An arginine in an exposed loop marks this site on the DUF4326 domain-containing protein, where a run of basic side chains lies beside a patch of isoleucine, proline and tryptophan.

Target sequence: MSERVQLRRARGWRKPEHTIIVSRPSRWGNPYPVRVYGRNQALRLYAEHLRQHPHVCSAIREELAGRNLACWCRLDEPCHADLLLCVARGIPLDALLDKPGEDEV

Starting design, a helical minibinder of 66 residues: SEQEEYQRLYDEFMDMENELEDRKEFKEAFSDKELDRVFKEAADMSFDEFKAKMKEILAKFAKILQ

Every structure and binding effect described here is a computational prediction, not a measurement. Each step mutates the best design so far, and "position" always refers to the binder.

## Step 1: position 6

Q: Would Y to E at position 6 let the variant outcompete the starting design?

A: No, it is predicted to lose. The tyrosine, in helix 1, rests against target I21, P25 and S26 and hydrogen-bonds to target S23. Glutamate cannot be placed reliably, but a charge probably suits this largely nonpolar patch poorly. The tyrosine stays.

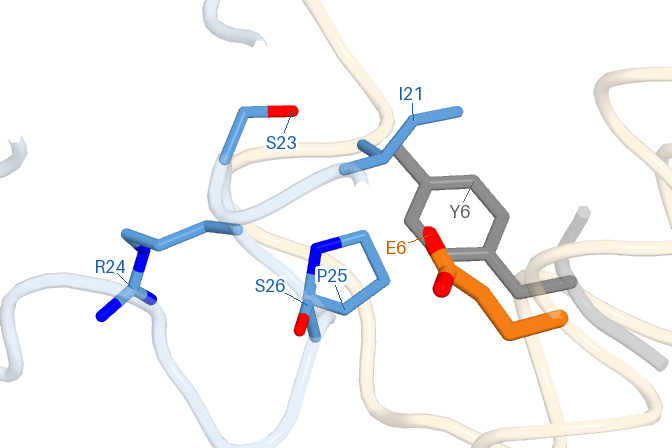
Y to E at position 6, with the old side chain gray, the new one orange, and target I21, S23, P25 and S26 blue. Dashes in these pictures mark polar contacts in a single prediction; the description keeps to bonds found in a majority of the models.

## Step 2: positions 17 and 47

Q: With E to S at position 17 and F to I at position 47, does the binder retain less affinity?

A: No, predicted affinity is about the same, and neither mutation is kept. Serine gives up a salt bridge to target R9, while isoleucine in helix 4 meets target P25 more closely. The effects may be small or may cancel.

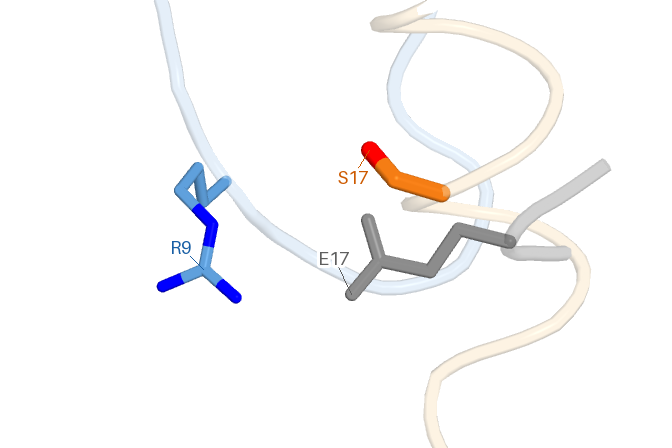
E to S at position 17, beside target R9.

## Step 3: position 21

Q: Does E to R at position 21 compromise binding?

A: It doesn't; it greatly strengthens predicted binding and is carried forward. The glutamate, late in helix 1, forms a salt bridge with target R11. Arginine still lies against that residue and hydrogen-bonds to the backbone of target R9, while binder N18 gains a bond to the backbone of target G12. Gripping the loop's backbone seems to outweigh the nearby like charges.

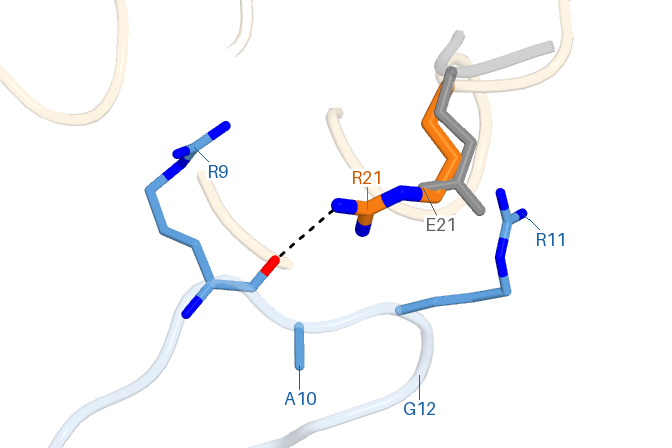
E to R at position 21, with target R9, A10, R11 and G12.

## Step 4: positions 42 and 50

Q: Do A to I at position 42 and F to M at position 50 make a weaker or stronger partner?

A: Much weaker, by prediction, so both are dropped. Position 42 still only grazes target R24 and P25, and methionine touches target P25 as phenylalanine does. These contacts do not explain so large a loss.

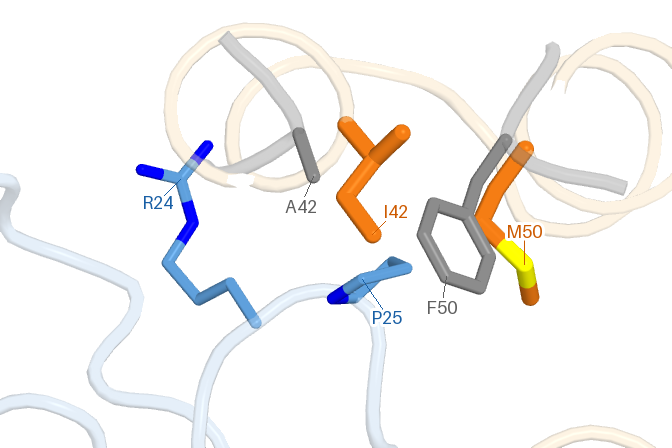
A to I at position 42 and F to M at position 50, near target R24 and P25.

## Step 5: positions 32 and 44

Q: Would a variant with D to W at position 32 and D to E at position 44 outcompete the best design so far?

A: No, it is expected to lose heavily. Both positions lie in helix 3. Glutamate preserves the salt bridge to target R35, but tryptophan forfeits the one to target R9, making it the likelier cause.

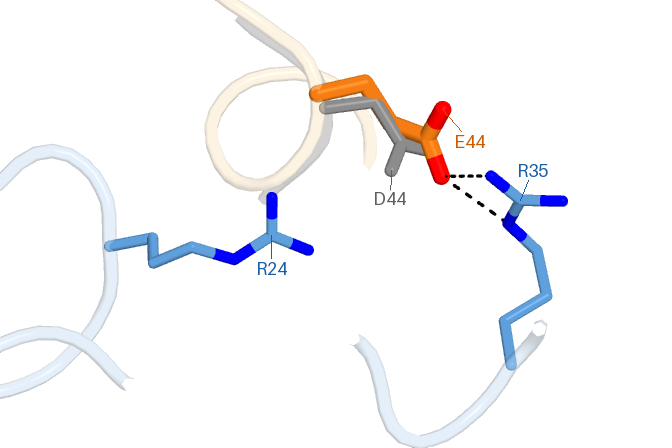
D to E at position 44, with target R24 and R35.

## Step 6: position 7

Q: Does Q to I at position 7 leave the binder with less affinity?

A: Yes, it retains far less in the model. Glutamine hydrogen-bonds to the backbone of target T19 and I21, in a strand. Isoleucine leans on target K15 and I21 but has no polar group to offer that backbone, which probably explains the loss.

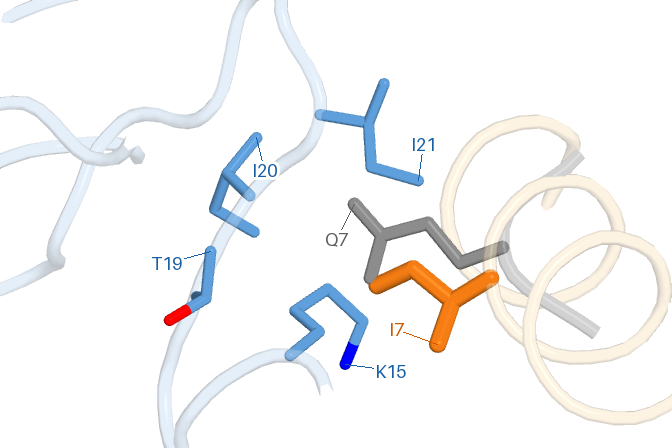
Q to I at position 7, with target K15, T19, I20 and I21.

## Step 7: positions 15 and 35

Q: Do D to F at position 15 and L to A at position 35 compromise binding?

A: Yes, predicted binding is badly compromised. Phenylalanine abandons a salt bridge to target R14, and alanine hardly reaches target R9, which leucine lies against. Hydrogen bonds from helix 1 to the target backbone also disappear. Either mutation could be responsible.

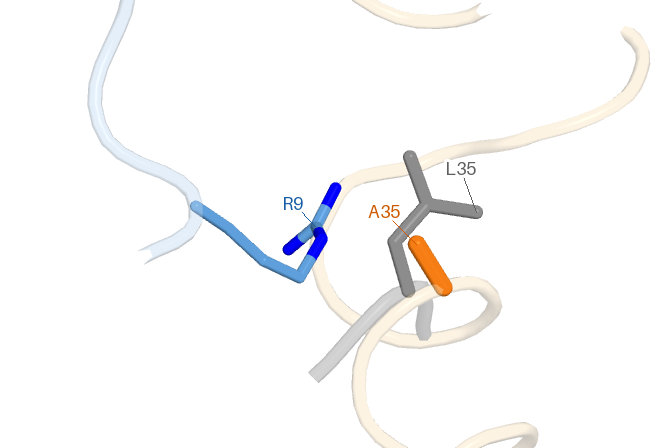
L to A at position 35, beside target R9.

## Step 8: positions 15 and 21

Q: Is the binder a weaker or stronger partner with D to E at position 15 and R to K at position 21?

A: Far weaker, it appears from the prediction. Glutamate loses the salt bridge to target R14. Lysine keeps the hydrogen bond to the backbone of target R9, and the like charge nearby, but no longer rests against target R11.

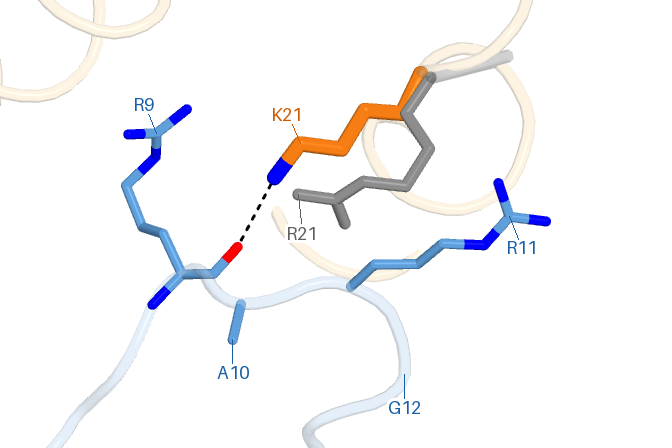
R to K at position 21, with target R9, A10, R11 and G12.

## Step 9: position 15

Q: Would D to E at position 15 alone beat the best design so far?

A: Plausibly not; they are modelled as evenly matched, and aspartate stays. The bridge to target R14 again disappears, so it looks dispensable. This implicates the lysine in step 8, perhaps because it lacks arginine's flat guanidinium group to lay against target R11.

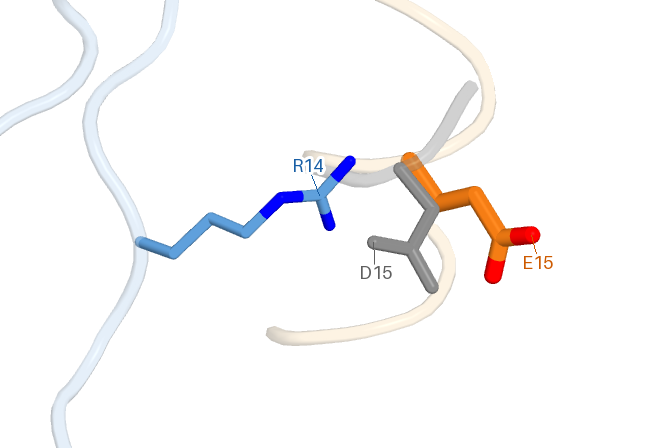
D to E at position 15, near target R14.

## Step 10: positions 39 and 42

Q: With F to P at position 39 and A to L at position 42, does the binder retain less affinity?

A: No, it is predicted to hold more, and both mutations are kept. Proline maintains contact with target W72 but leaves target R9, while leucine, like alanine, only brushes target R24 and P25. Binder Y10 gains a hydrogen bond to target W72, and binder M14 reaches target L7. Changing helix 3 may reseat the binder, though neither mutation can be credited alone.

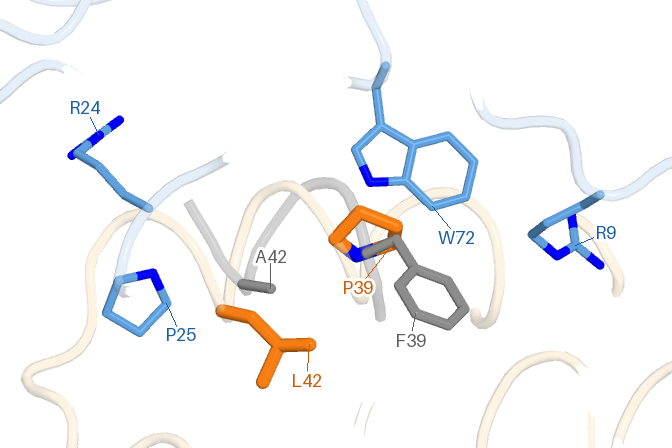
F to P at position 39 and A to L at position 42, with target R9, R24, P25 and W72.

## Step 11: positions 7 and 36

Q: Is binding compromised by Q to D at position 7 and D to E at position 36?

A: Yes, severely, in the computed result. Aspartate keeps the backbone hydrogen bond to target I21 but loses the snug fit against target I20 and I21. Positions 36 and 32 both lose their salt bridges to target R9, suggesting that an acid's length matters there as well as its charge.

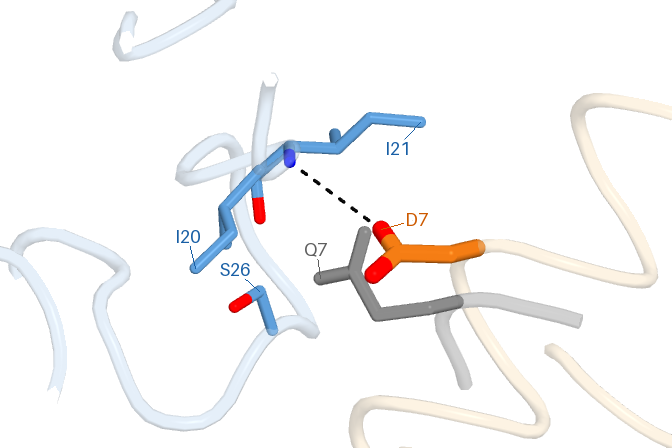
Q to D at position 7, with target I20, I21 and S26.

## Step 12: positions 10 and 14

Q: Do Y to W at position 10 and M to F at position 14 give a weaker or stronger partner?

A: Stronger, the prediction says, and this becomes the best design so far. Tryptophan covers target I21 and W72, though without tyrosine's hydrogen bond. Phenylalanine keeps methionine's contacts with target L7 and W13 and adds target W72. Together, the larger aromatics probably fill this nonpolar surface better.

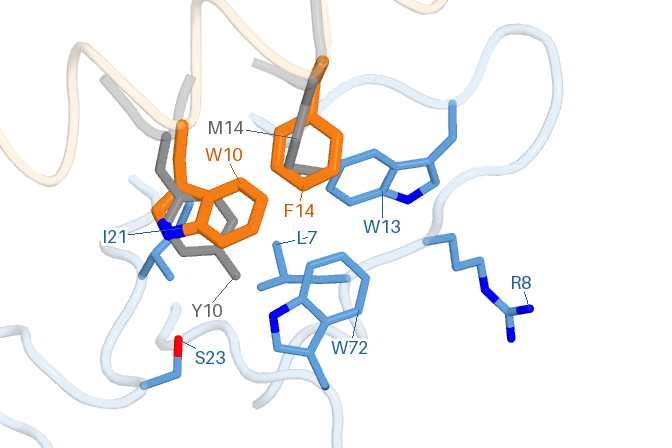
Y to W at position 10 and M to F at position 14, with target L7, W13, I21 and W72.

## Step 13: positions 36 and 45

Q: Would a variant with D to Y at position 36 and M to Y at position 45 outcompete the best design so far?

A: No, it is predicted to fall far behind. Position 45, in a loop, skims target P25 either way. The salt bridges from positions 36 and 32 to target R9 vanish again, the more plausible cause.

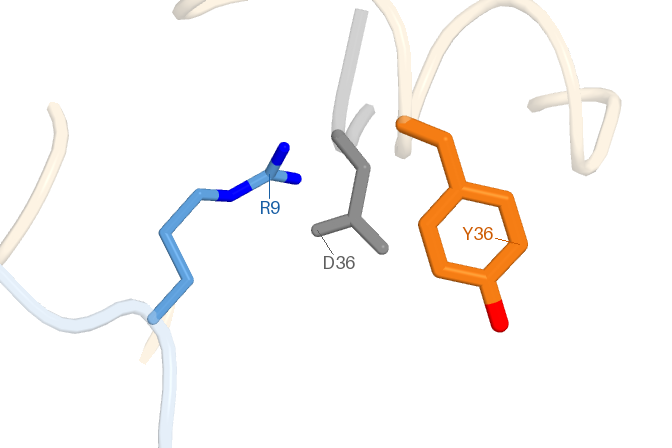
D to Y at position 36, beside target R9.

## Step 14: positions 6 and 7

Q: Does affinity fall with Y to I at position 6 and Q to D at position 7?

A: No, computed affinity holds about level, and neither is adopted. Isoleucine covers target I21, P25 and S26 without bonding to target S23, and aspartate still bonds to the backbone of target I21. This hints that position 36 drives the loss in step 11, although the surrounding design differs.

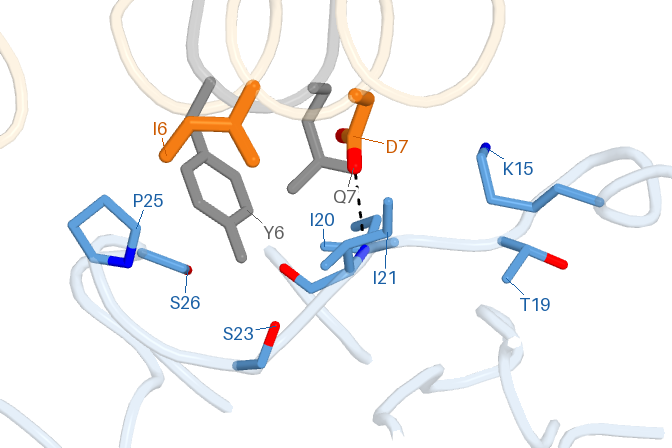
Y to I at position 6 and Q to D at position 7, with target I20, I21, S23, P25 and S26.

## Step 15: positions 22 and 32

Q: Do D to L at position 22 and D to A at position 32 compromise binding?

A: Yes, modelled binding suffers greatly. Leucine, in the loop after helix 1, replaces a salt bridge to target R11 with simple contact, and alanine loses the bridge to target R9. Removing acids beside this basic loop seems costly, though the share of each is unknown.

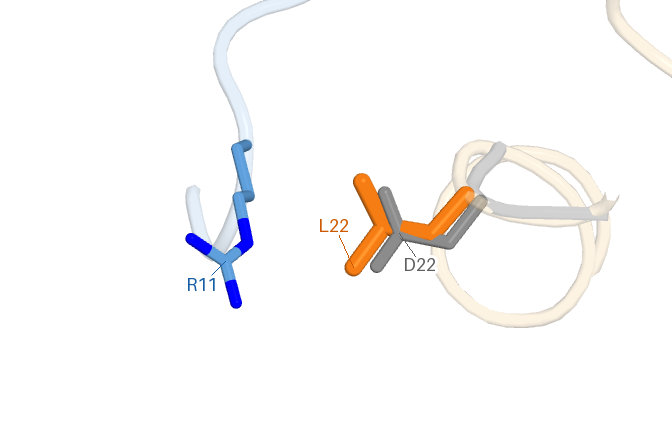
D to L at position 22, beside target R11.

## Step 16: positions 3 and 32

Q: Is the binder a weaker or stronger partner with Q to F at position 3 and D to A at position 32?

A: Weaker, according to the model. Phenylalanine settles against target I20, R27 and W28, which glutamine scarcely meets. That added contact apparently cannot repay the lost salt bridge to target R9.

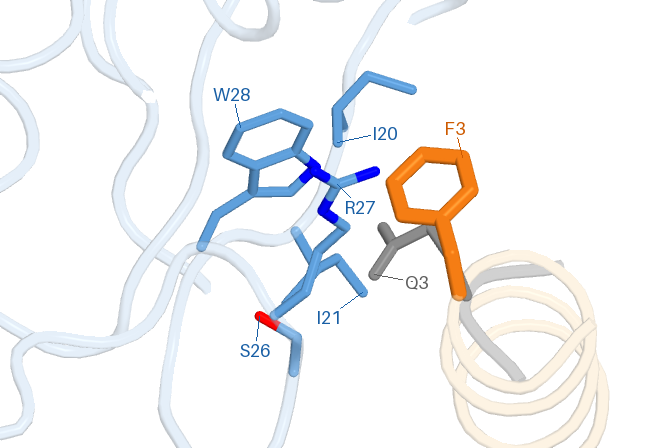
Q to F at position 3, with target I20, R27 and W28.

## Step 17: position 6

Q: Would Y to F at position 6 let the variant outcompete the best design so far?

A: Plausibly not; the predictions look evenly matched, and tyrosine stays. Phenylalanine loses hydrogen bonding to target S23 but covers the same patch plus target R24. As with isoleucine, nonpolar bulk seems to matter more than the hydroxyl.

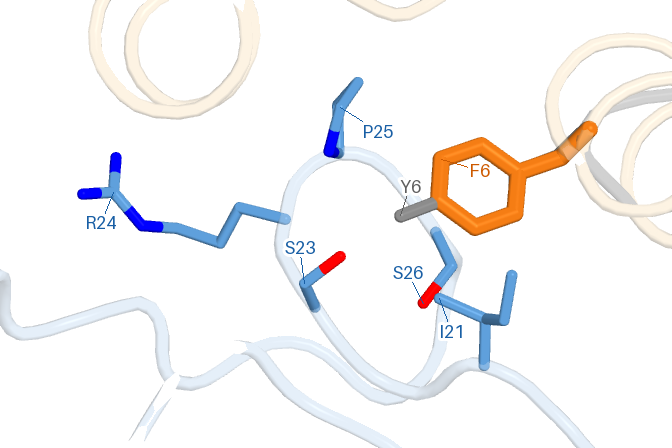
Y to F at position 6, with target I21, S23, R24, P25 and S26.

## Step 18: positions 15 and 17

Q: With D to W at position 15 and E to Y at position 17, does the binder retain less affinity?

A: No, it is expected to retain about the same, and neither is kept. Aspartate by now hardly meets target R14, and tryptophan finds no lasting partner. Tyrosine trades the salt bridge to target R9 for a hydrogen bond and close contact, possibly an even exchange.

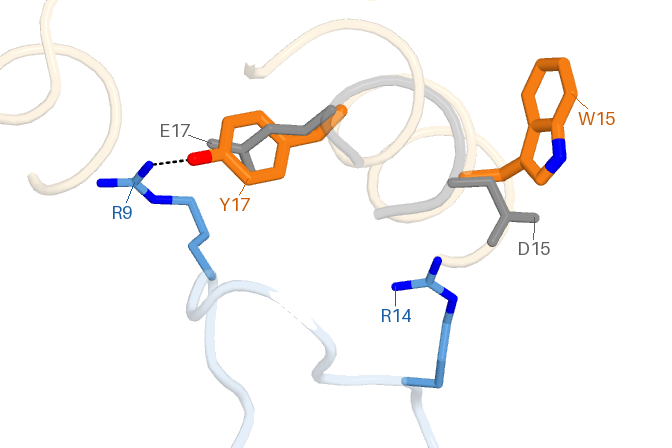
D to W at position 15 and E to Y at position 17, with target R9 and R14.

## Step 19: positions 10 and 32

Q: Is binding compromised by W to Y at position 10 and D to Y at position 32?

A: Yes, predicted binding drops sharply. Tyrosine at position 10 still meets target I21 and W72, while position 32 loses its bridge to target R9. That fits the other replacements of binder D32, though the smaller ring at position 10 may contribute.

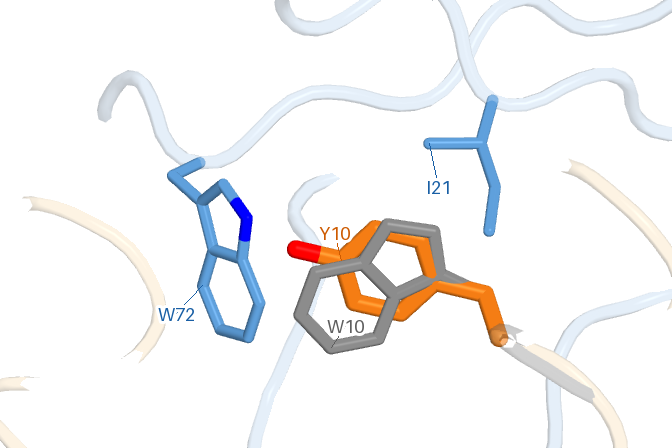
W to Y at position 10, with target I21 and W72.

## The resulting design

The best design overall comes from step 12 and is predicted to bind far better than the start, with a confidently modelled interface. It carries Y to W at position 10, M to F at position 14, E to R at position 21, F to P at position 39 and A to L at position 42.

Final sequence: SEQEEYQRLWDEFFDMENELRDRKEFKEAFSDKELDRVPKELADMSFDEFKAKMKEILAKFAKILQ

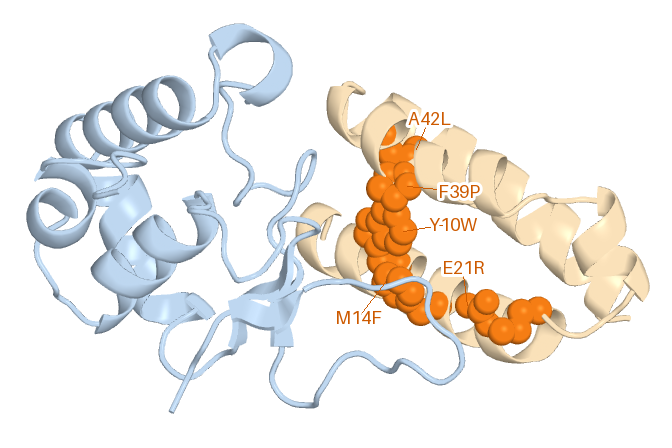
The whole final complex, with the target pale blue, the binder pale orange, and side chains that differ from the start as orange spheres.

## What this target wants

Along helix 1, the predictions favor nonpolar bulk at position 6 (Y, F or I), a side chain at position 7 that can hydrogen-bond to the backbone of target I21, and the pairing of binder W10 and F14 over target L7, W13, I21 and W72. In helix 3, binder P39 and L42 are favored together.

At the basic loop, they favor binder D32, L35 and D36 around target R9, and binder D22 beside target R11, although this evidence comes from paired mutations. Opposite charge is not the whole story: position 21 does best with arginine, which reaches the loop's backbone and lies against target R11. Positions 15 and 17 look tolerant.

The predictions argue against glutamate at position 6, isoleucine at position 7, lysine at position 21, and isoleucine at position 42 combined with methionine at position 50. Most consistently, they disfavor variants that replace either aspartate facing target R9.